Replacement of nanobody residues at a loop surface of a peptidase M23-like protein

A binding site that mixes exposed aromatic rings, an acidic side chain and open stretches of backbone sets a binder several tasks at once. The rings offer broad surfaces to pack against, the acid calls for a positive charge or a hydrogen bond, and the backbone groups need polar partners. The site studied here, on the peptidase M23-like protein from Archangiaceae, was of this kind, built mostly from loops, and the binder was a nanobody. All structures and all outcomes described below were computed by a model; none was measured.

Target sequence: MKTAWRFNAALLVSVTTLLGGSGARADGTNPYHLEANVVSPFDYTGVVTSPAPYHHVVFGGDTSFDVAIQGMSTGGQKVWFDVRPISPATDIRGVILSGGANARVPACANGNPASGGYVVQVEVQAYHLGTWTPIGWVKYAHVDNINVNNGAVIPKAFSFATASWNYDGSCSTAPHVHMEPYNYRHYACYTNRSPFAYYDTLARVGGGRLGLQQCP
Starting nanobody sequence: QVQLVESGGGSVQPGESLRLSCQASGRLSDLNSVAWYRQAPGKQRELVARIHDDGRTHYGDSAWGRFTISRDNTRNTVYLQMTSLNVEDTAVYYCNGIKFNPDDPSAGSAYWGRGTQVTVSS

Structure prediction before any mutation:
Amino acid sequence: MKTAWRFNAALLVSVTTLLGGSGARADGTNPYHLEANVVSPFDYTGVVTSPAPYHHVVFGGDTSFDVAIQGMSTGGQKVWFDVRPISPATDIRGVILSGGANARVPACANGNPASGGYVVQVEVQAYHLGTWTPIGWVKYAHVDNINVNNGAVIPKAFSFATASWNYDGSCSTAPHVHMEPYNYRHYACYTNRSPFAYYDTLARVGGGRLGLQQCP
Amino acid sequence: QVQLVESGGGSVQPGESLRLSCQASGRLSDLNSVAWYRQAPGKQRELVARIHDDGRTHYGDSAWGRFTISRDNTRNTVYLQMTSLNVEDTAVYYCNGIKFNPDDPSAGSAYWGRGTQVTVSS
């Protein structure tokens, strides 16, 4: 279980600047092709219930996949921003770009959180040689009980929400988390590892990949 | 292909009880979950209660402690027993059923009833 290894302290900072990747790549601010592993959002063994790259991309990411906890209900369970550095990056932090508790964003297109909860966009920033570099983001959809505001800076392992019990079939049919990674430059990759332990990589953000592909 | 028909709505006074029924036209056991939602005038639809095919239940905040969801596979029916009703419970109550697609669970089918009115007034 990864609960004892995660930082739960959040630095709540009001940030007036929101960075969103709506399909356009940001100019090259990642000269070292810094990269990070997006690992499981769960404390327990999970499964991929809808694999990349065929699962629908709905929030502007490079790819998407759905995950759920194996052998028990996902509903009500903690959802972690758990993103780990890959050398030469030595640390990761998250910045809440949208969907924080102060400005929640319904996950379903019908705008009703009772149909599928909310979506949170967390920017991934990698630390290298004294500088935090934004490299991309991950959106986590079908969550509730969001405990961070827009602009908050969170550490690389932080539980920011719970998986929603709200699903009515219109955009969500079971408790799960929809994950949608995005690179500001180049492309994210996906693993489709299933089942996966709490430490397994599900995607990578950053790097220098010239197209969407399975992670090496 | 599954039709859901709600019944049991009506007008009651605060403190009284009602039992809603949701009857399925197909086999109820083919649905992975059945839920009650409600929508009051001017409000968004909200989850009241859910029962899964393995019998596990979950209740929304508005129902906790007062309502009980149950299923009877032999009658092909899911019930919502509502007690200690108050004016805030006035709404149209909808039955929702979900069937997973075994080839793509994220692309399952949803079925809705047309709703039954519950009115609580003094």

Residues are numbered sequentially along each chain shown, not by an antibody scheme. The target's loop ran through Trp165, Asn166, Tyr167, Asp168 and Gly169, with Gly111, Asn112 and Ala114 on one flank and Thr49, Ser50 and Thr173 nearby. In the starting model, CDR2 of the nanobody met the loop with His52 and His58, both packed on target Trp165, and with Arg50, whose side chain hydrogen-bonded to the backbone of target Tyr167. In CDR3, Asn96 hydrogen-bonded to the backbone of target Asp168, Ile98 packed along the loop, and Phe100 packed on target Ala174. Framework residues Tyr37, Gln44, Arg45 and Trp112 completed the contact.

The first variant carried H58R in CDR2 and S106D in CDR3, and its predicted affinity fell, so the starting design remained the best design so far. His58 had packed on target Trp165, while Ser106 had only grazed target Ser50, Asp66 and Thr173. The variant's modelled pose was too uncertain to show new contacts. Placing an acid near target Asp66 may have been unfavorable, but the two replacements were not separated.

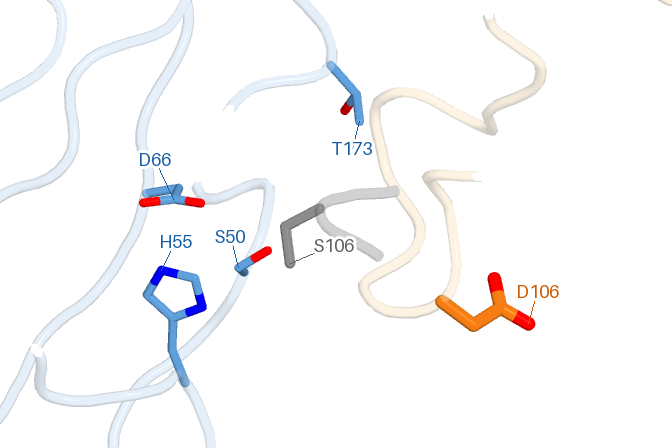
S106D near target Ser50, His55, Asp66 and Thr173, with the variant laid onto the earlier design's pose; the old side chain is gray, the new one orange and the target's residues blue. In every panel, a dashed line is a polar contact in that particular model; a bond that most other predictions lack is treated as absent in the text.

R56Q and H58N, both in CDR2, came next. Predicted affinity fell again, and the starting design was kept. Arg56 had made only slight contact with target Met72 and Ser73, whereas His58 had packed on target Trp165. No reliable placement emerged for either new side chain. Asparagine lacks an aromatic ring to set against the tryptophan, a possible reason for the fall, although R56Q may have contributed.

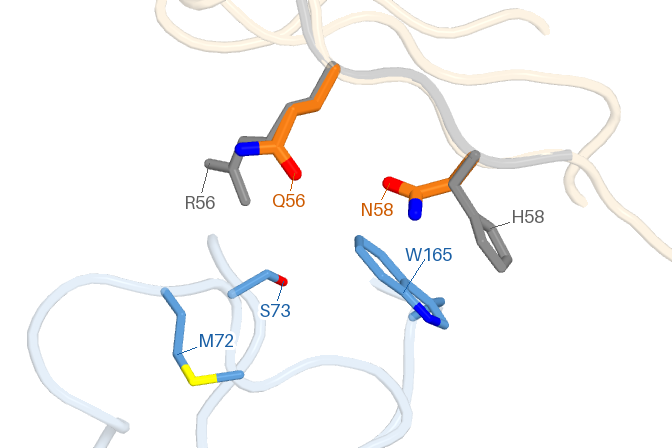
H58N and R56Q near target Met72, Ser73 and Trp165, with the variant laid onto the earlier design's pose.

With R50L in CDR2 and D104P in CDR3, predicted affinity also fell, and the starting design stayed in place. Arg50 had hydrogen-bonded through its side chain to the backbone of target Tyr167 and packed on that residue; Asp104 had lightly touched target Ser50. The variant could not be placed with confidence. Leucine cannot form a side-chain hydrogen bond, which probably mattered, but the share owed to D104P was unknown.

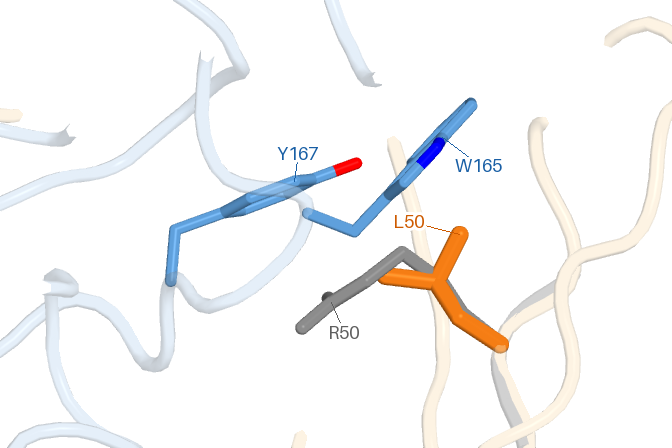
R50L near target Trp165 and Tyr167, with the variant laid onto the earlier design's pose.

The variant with F100Q and S106N, both in CDR3, left predicted affinity about level with that of the starting design, which was retained. Phe100 had packed on target Ala174, and Gln100 merely brushed Thr173 and Ala174. Asn106, in contrast, gained hydrogen bonds to target Thr49 and Asp66, where Ser106 had made only passing contact. The new polar contacts may have offset the weaker packing.

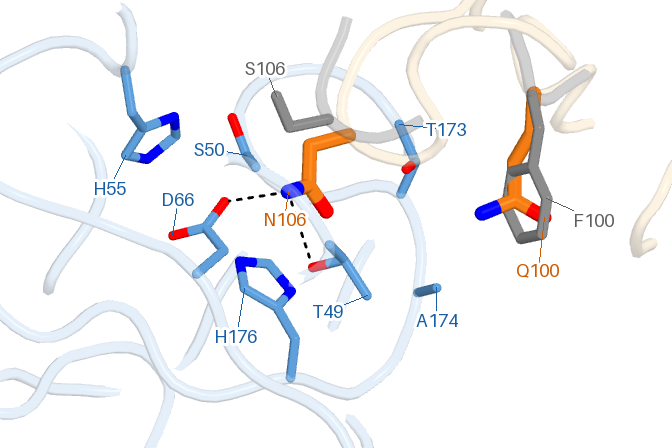
S106N and F100Q near target Thr49, Ser50, Asp66, Thr173 and Ala174.

H52I was a single replacement in CDR2. Predicted affinity rose, and this variant became the best design so far. His52 had packed on target Trp165; Ile52 was modelled with only a light touch on Tyr167. The listed contacts therefore did not explain the gain, but because nothing else had changed, the gain did belong to this replacement.

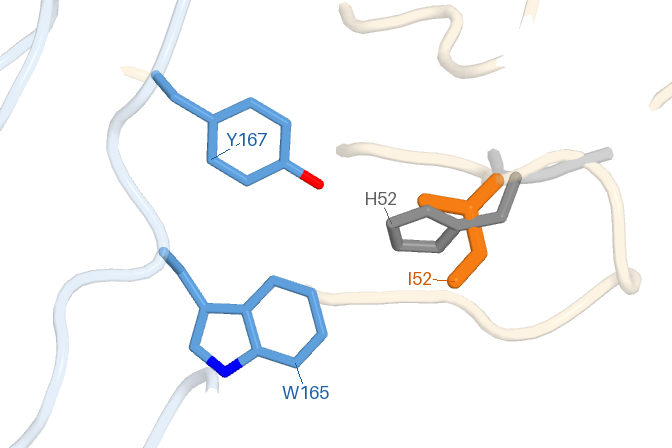
H52I near target Trp165 and Tyr167.

N101D and D103V were then made together in CDR3, on the design carrying Ile52. Predicted affinity was essentially unchanged, and the pair was not carried forward. Neither Asn101 nor Asp103 had held a steady contact with the target, and neither Asp101 nor Val103 formed one. Side chains so far from the surface would be expected to have little direct influence.

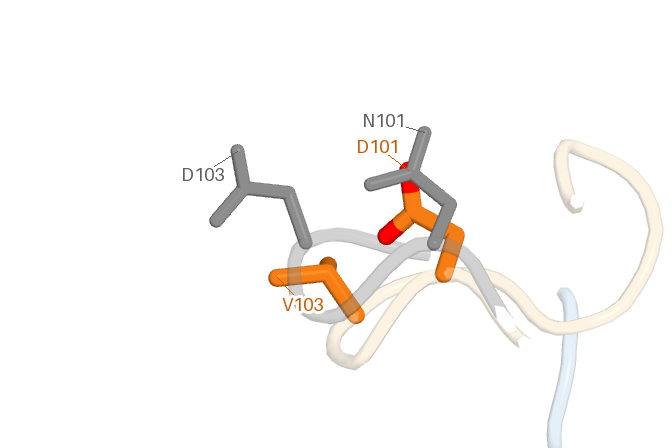
N101D and D103V, with the old binder laid onto the new pose and no target residue close enough to be drawn.

N96H and A110L altered two CDR3 positions that faced the loop. Predicted affinity fell sharply, and the design with Ile52 was kept. The side chain of Asn96 had hydrogen-bonded to the backbone of target Asp168 and packed on it, while Ala110 had packed on target Gly169. Neither replacement could be positioned dependably. Both new side chains were larger than the old ones, so crowding was one plausible cause, but the pair did not show which position was responsible.

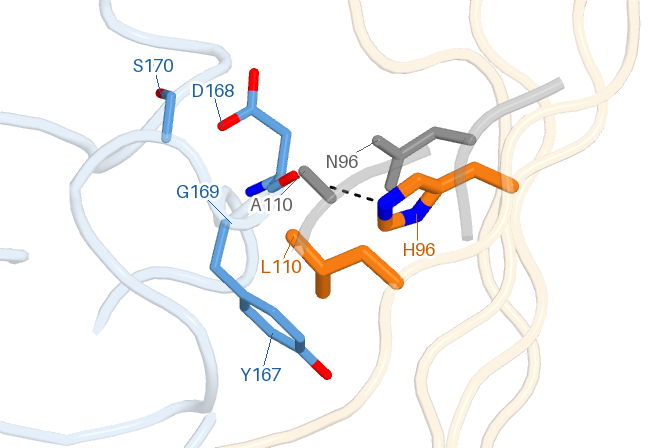
N96H and A110L near target Tyr167, Asp168, Gly169 and Ser170.

A107S, made alone in CDR3, brought no real change in predicted affinity, and the best design so far stayed as it was. Ala107 had brushed target Thr173, and Ser107 did the same. The added hydroxyl was small and gained no listed hydrogen bond, in keeping with the flat result.

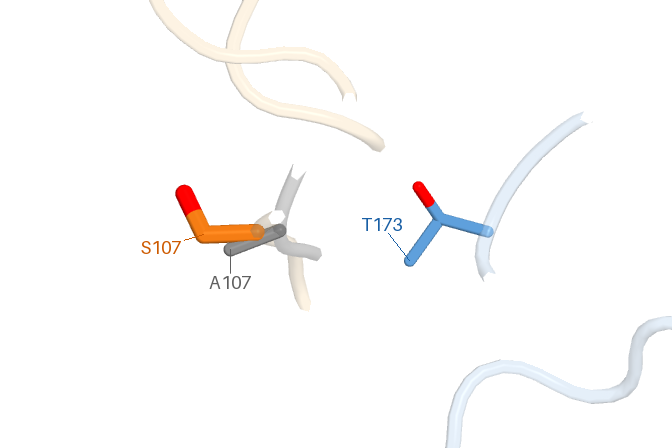
A107S near target Thr173.

A variant with S33K in CDR1 and R56Y in CDR2 showed a large fall in predicted affinity and was set aside. Ser33 had lightly touched target Tyr167, and Arg56 had packed on target Ser73. The new pose was not dependable enough to yield contacts for Lys33 or Tyr56. Lysine is much longer than serine and may not have fitted, but R56Y changed at the same time and could not be excluded.

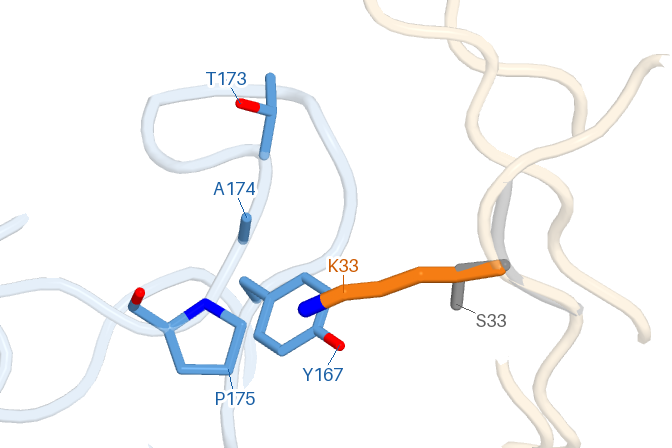
S33K near target Tyr167, Thr173, Ala174 and Pro175, with the variant laid onto the earlier design's pose.

R50M and N96F replaced two polar side chains, one in CDR2 and one in CDR3. Predicted affinity dropped by a wide margin, and the best design so far was unchanged. Arg50 had hydrogen-bonded to the backbone of target Trp165 and Tyr167, and Asn96 to that of Asp168. The model offered no trustworthy placement for Met50 or Phe96. Neither has a side chain suited to restoring those hydrogen bonds, which probably explains at least part of the loss.

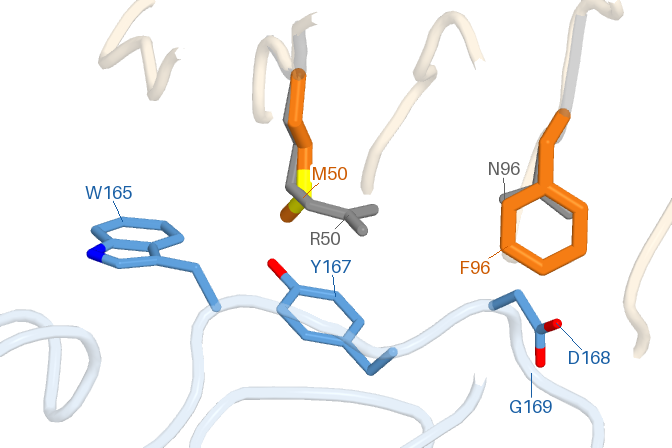
R50M and N96F near target Trp165, Tyr167, Asp168 and Gly169, with the variant laid onto the earlier design's pose.

R50L was tried once more, this time with A107N in CDR3 in place of D104P. Predicted affinity again fell steeply, and the design with Ile52 remained the reference. Arg50 had kept its hydrogen bonds to the backbone of target Trp165 and Tyr167, while Ala107 had only skimmed Thr173. No secure pose was found. Loss of arginine's polar reach was the likelier cause, given how little contact Ala107 had made, but A107N was not tested by itself.

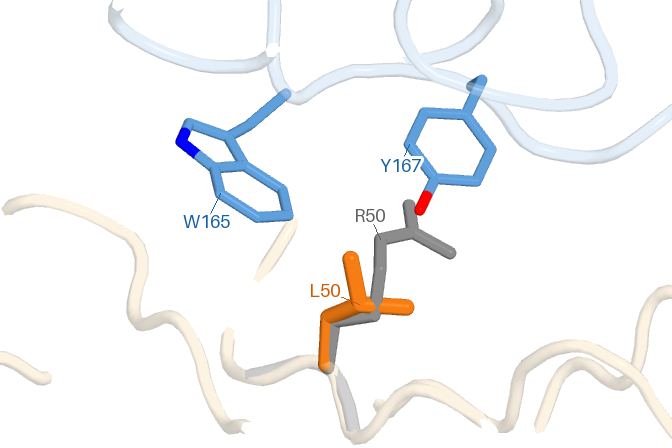
R50L near target Trp165 and Tyr167, with the variant laid onto the earlier design's pose.

H58Y in CDR2 and F100L in CDR3 were introduced together. Predicted affinity rose, and both were carried forward beside Ile52. Tyr58 packed on target Trp165 as His58 had done, and Leu100 packed on target Thr173 and Ala174 as Phe100 had done. Tyrosine's larger aromatic ring may have suited the tryptophan better, but the contact lists were the same before and after, and the gain could not be divided between the two.

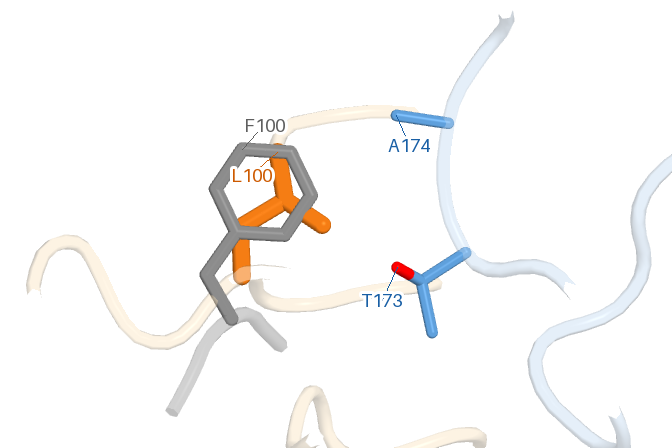
F100L near target Thr173 and Ala174.

The next variant paired R56F in CDR2 with A107Q in CDR3. Its predicted affinity rose strongly, making it the best design so far. Arg56 had barely met target Ser73, whereas Phe56 packed on Trp165. Gln107 lightly touched Thr173, where Ala107 had lacked a steady contact. The new aromatic packing was the more substantial change and may have driven the gain, though the pair was never separated.

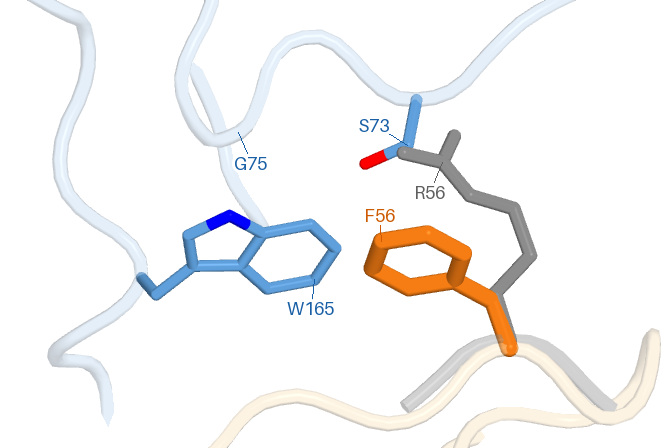
R56F near target Ser73, Gly75 and Trp165.

I52F and Y58H both altered the CDR2 patch on target Trp165. Predicted affinity fell greatly, and neither was kept. Phe52 packed on Trp165 and also on Tyr167, and His58 still packed on Trp165, so the direct contacts looked sound. Elsewhere, however, Arg50 lost its hydrogen bond to the backbone of Trp165 and its packing there, and binder Leu47 lost its packing on target Asn166. Those losses may have outweighed the added ring contact, along with a new contact between Ile98 and target Thr173.

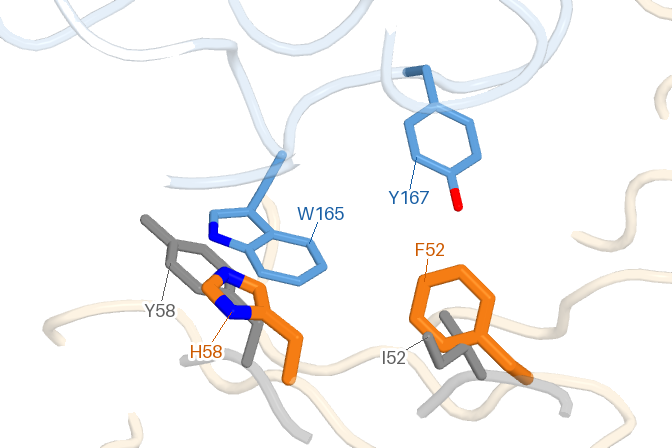
I52F and Y58H near target Trp165 and Tyr167.

S106T was a single replacement in CDR3, and predicted affinity held steady, so Ser106 was retained. The backbone of Ser106 had hydrogen-bonded to target Thr173. Thr106 was instead listed as packing on target Thr49 and Ser50. One modest contact seemed to have been exchanged for another.

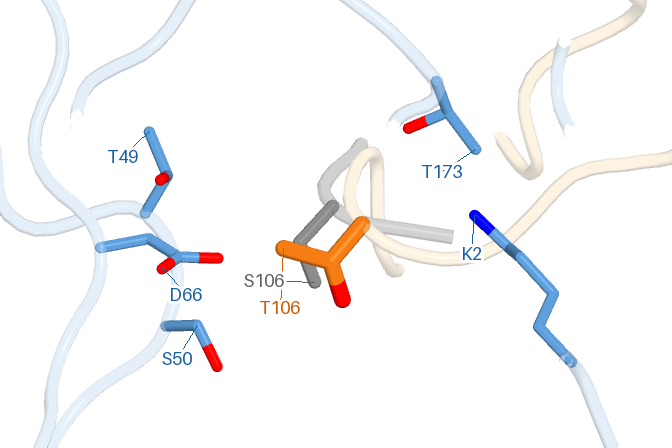
S106T near target Thr49, Ser50, Asp66 and Thr173.

P102G, also in CDR3, made no appreciable difference to predicted affinity and was not adopted. Neither Pro102 nor Gly102 had a steady contact with the target. A few packing contacts appeared elsewhere, from binder Ile98, Leu100 and Pro105 to target Thr173, Ala174 and Thr49 respectively, but they brought no predicted benefit.

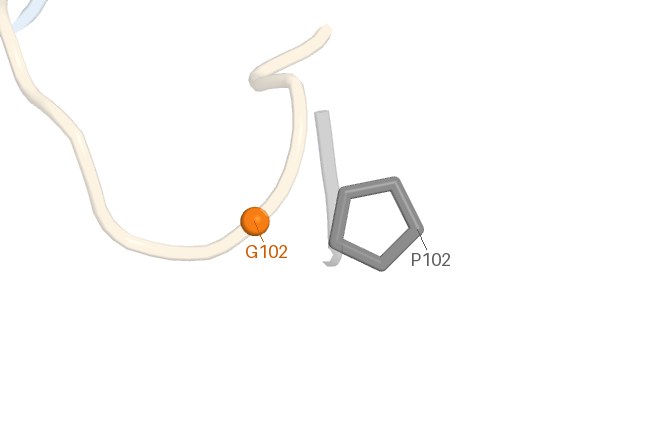
P102G, with no target residue close enough to be drawn.

S33I in CDR1 and S106H in CDR3 formed another pair. Predicted affinity fell heavily, and the best design so far was kept. Ser33 had lightly touched target Tyr167, and the backbone of Ser106 had hydrogen-bonded to Thr173. Neither new side chain could be placed reliably. Both were bulkier than serine, so poor fit was a reasonable suspicion at either position.

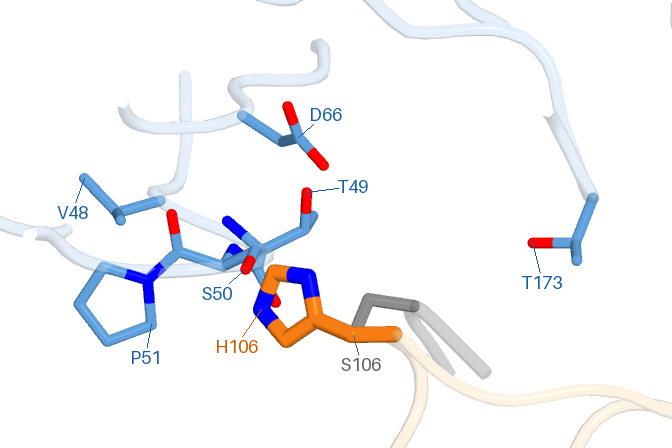
S106H near target Thr49, Ser50, Asp66 and Thr173, with the variant laid onto the earlier design's pose.

D104V, a single replacement in CDR3, left predicted affinity much as it was, and Asp104 was retained. Asp104 had only grazed target Thr49, and Val104 made no steady contact. Binder Ile98 gained packing on target Thr173. With so little contact at the start, there was little to lose.

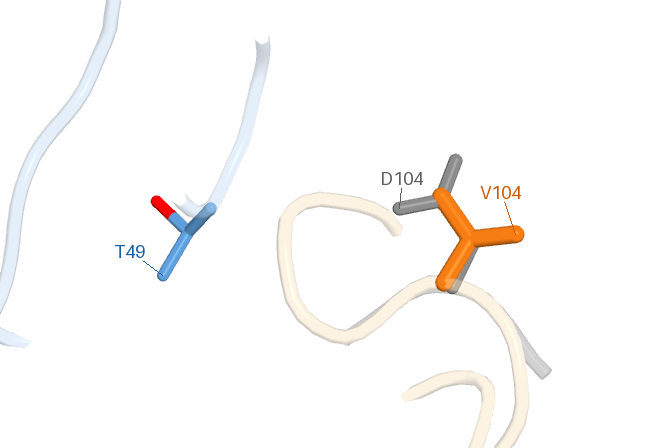
D104V near target Thr49.

The best design overall was therefore the variant that had added R56F and A107Q to H52I, H58Y and F100L. Its predicted affinity was far above that of the starting design, and its modelled interface was confident.

Final nanobody sequence: QVQLVESGGGSVQPGESLRLSCQASGRLSDLNSVAWYRQAPGKQRELVARIIDDGFTYYGDSAWGRFTISRDNTRNTVYLQMTSLNVEDTAVYYCNGIKLNPDDPSQGSAYWGRGTQVTVSS

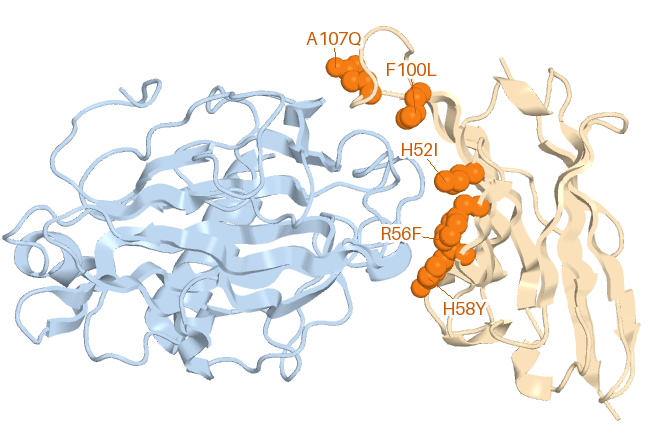
The whole final complex, with the target in pale blue, the binder in pale orange and the side chains of H52I, R56F, H58Y, F100L and A107Q as orange spheres.

Taken together, the predictions favored a nonpolar and aromatic CDR2 patch against target Trp165, formed in the final model by Ile52, Phe56 and Tyr58. Isoleucine at position 52 had the clearest support, since H52I was tested alone. Tyrosine at 58 and phenylalanine at 56 came with other replacements, so their credit was less certain. Arginine, asparagine and a return to histidine at 58 all appeared in variants that fell, as did glutamine and tyrosine at 56, each time with a second change.

Beside that patch, the predictions favored polar side chains that reached the loop's backbone: Arg50 toward Trp165 and Tyr167, and Asn96 toward Asp168. Every variant that replaced either one fell, although always in company with another replacement. The small residues Ser33 and Ala110 also seemed best left alone, with the same reservation. Leucine at 100 and glutamine at 107 belonged to successful pairs, but neither was shown to be necessary.

Positions 102 and 104 tolerated the single replacements P102G and D104V, and 101 and 103 tolerated a joint change. Position 106 accepted threonine, and accepted asparagine alongside F100Q, while aspartate and histidine there occurred only in variants that fell. For this target, then, the predictions favored building nonpolar and aromatic contact around Trp165 while preserving the polar contacts to the loop's backbone, and avoiding greasy replacements for Arg50 or bulky ones at the tight positions.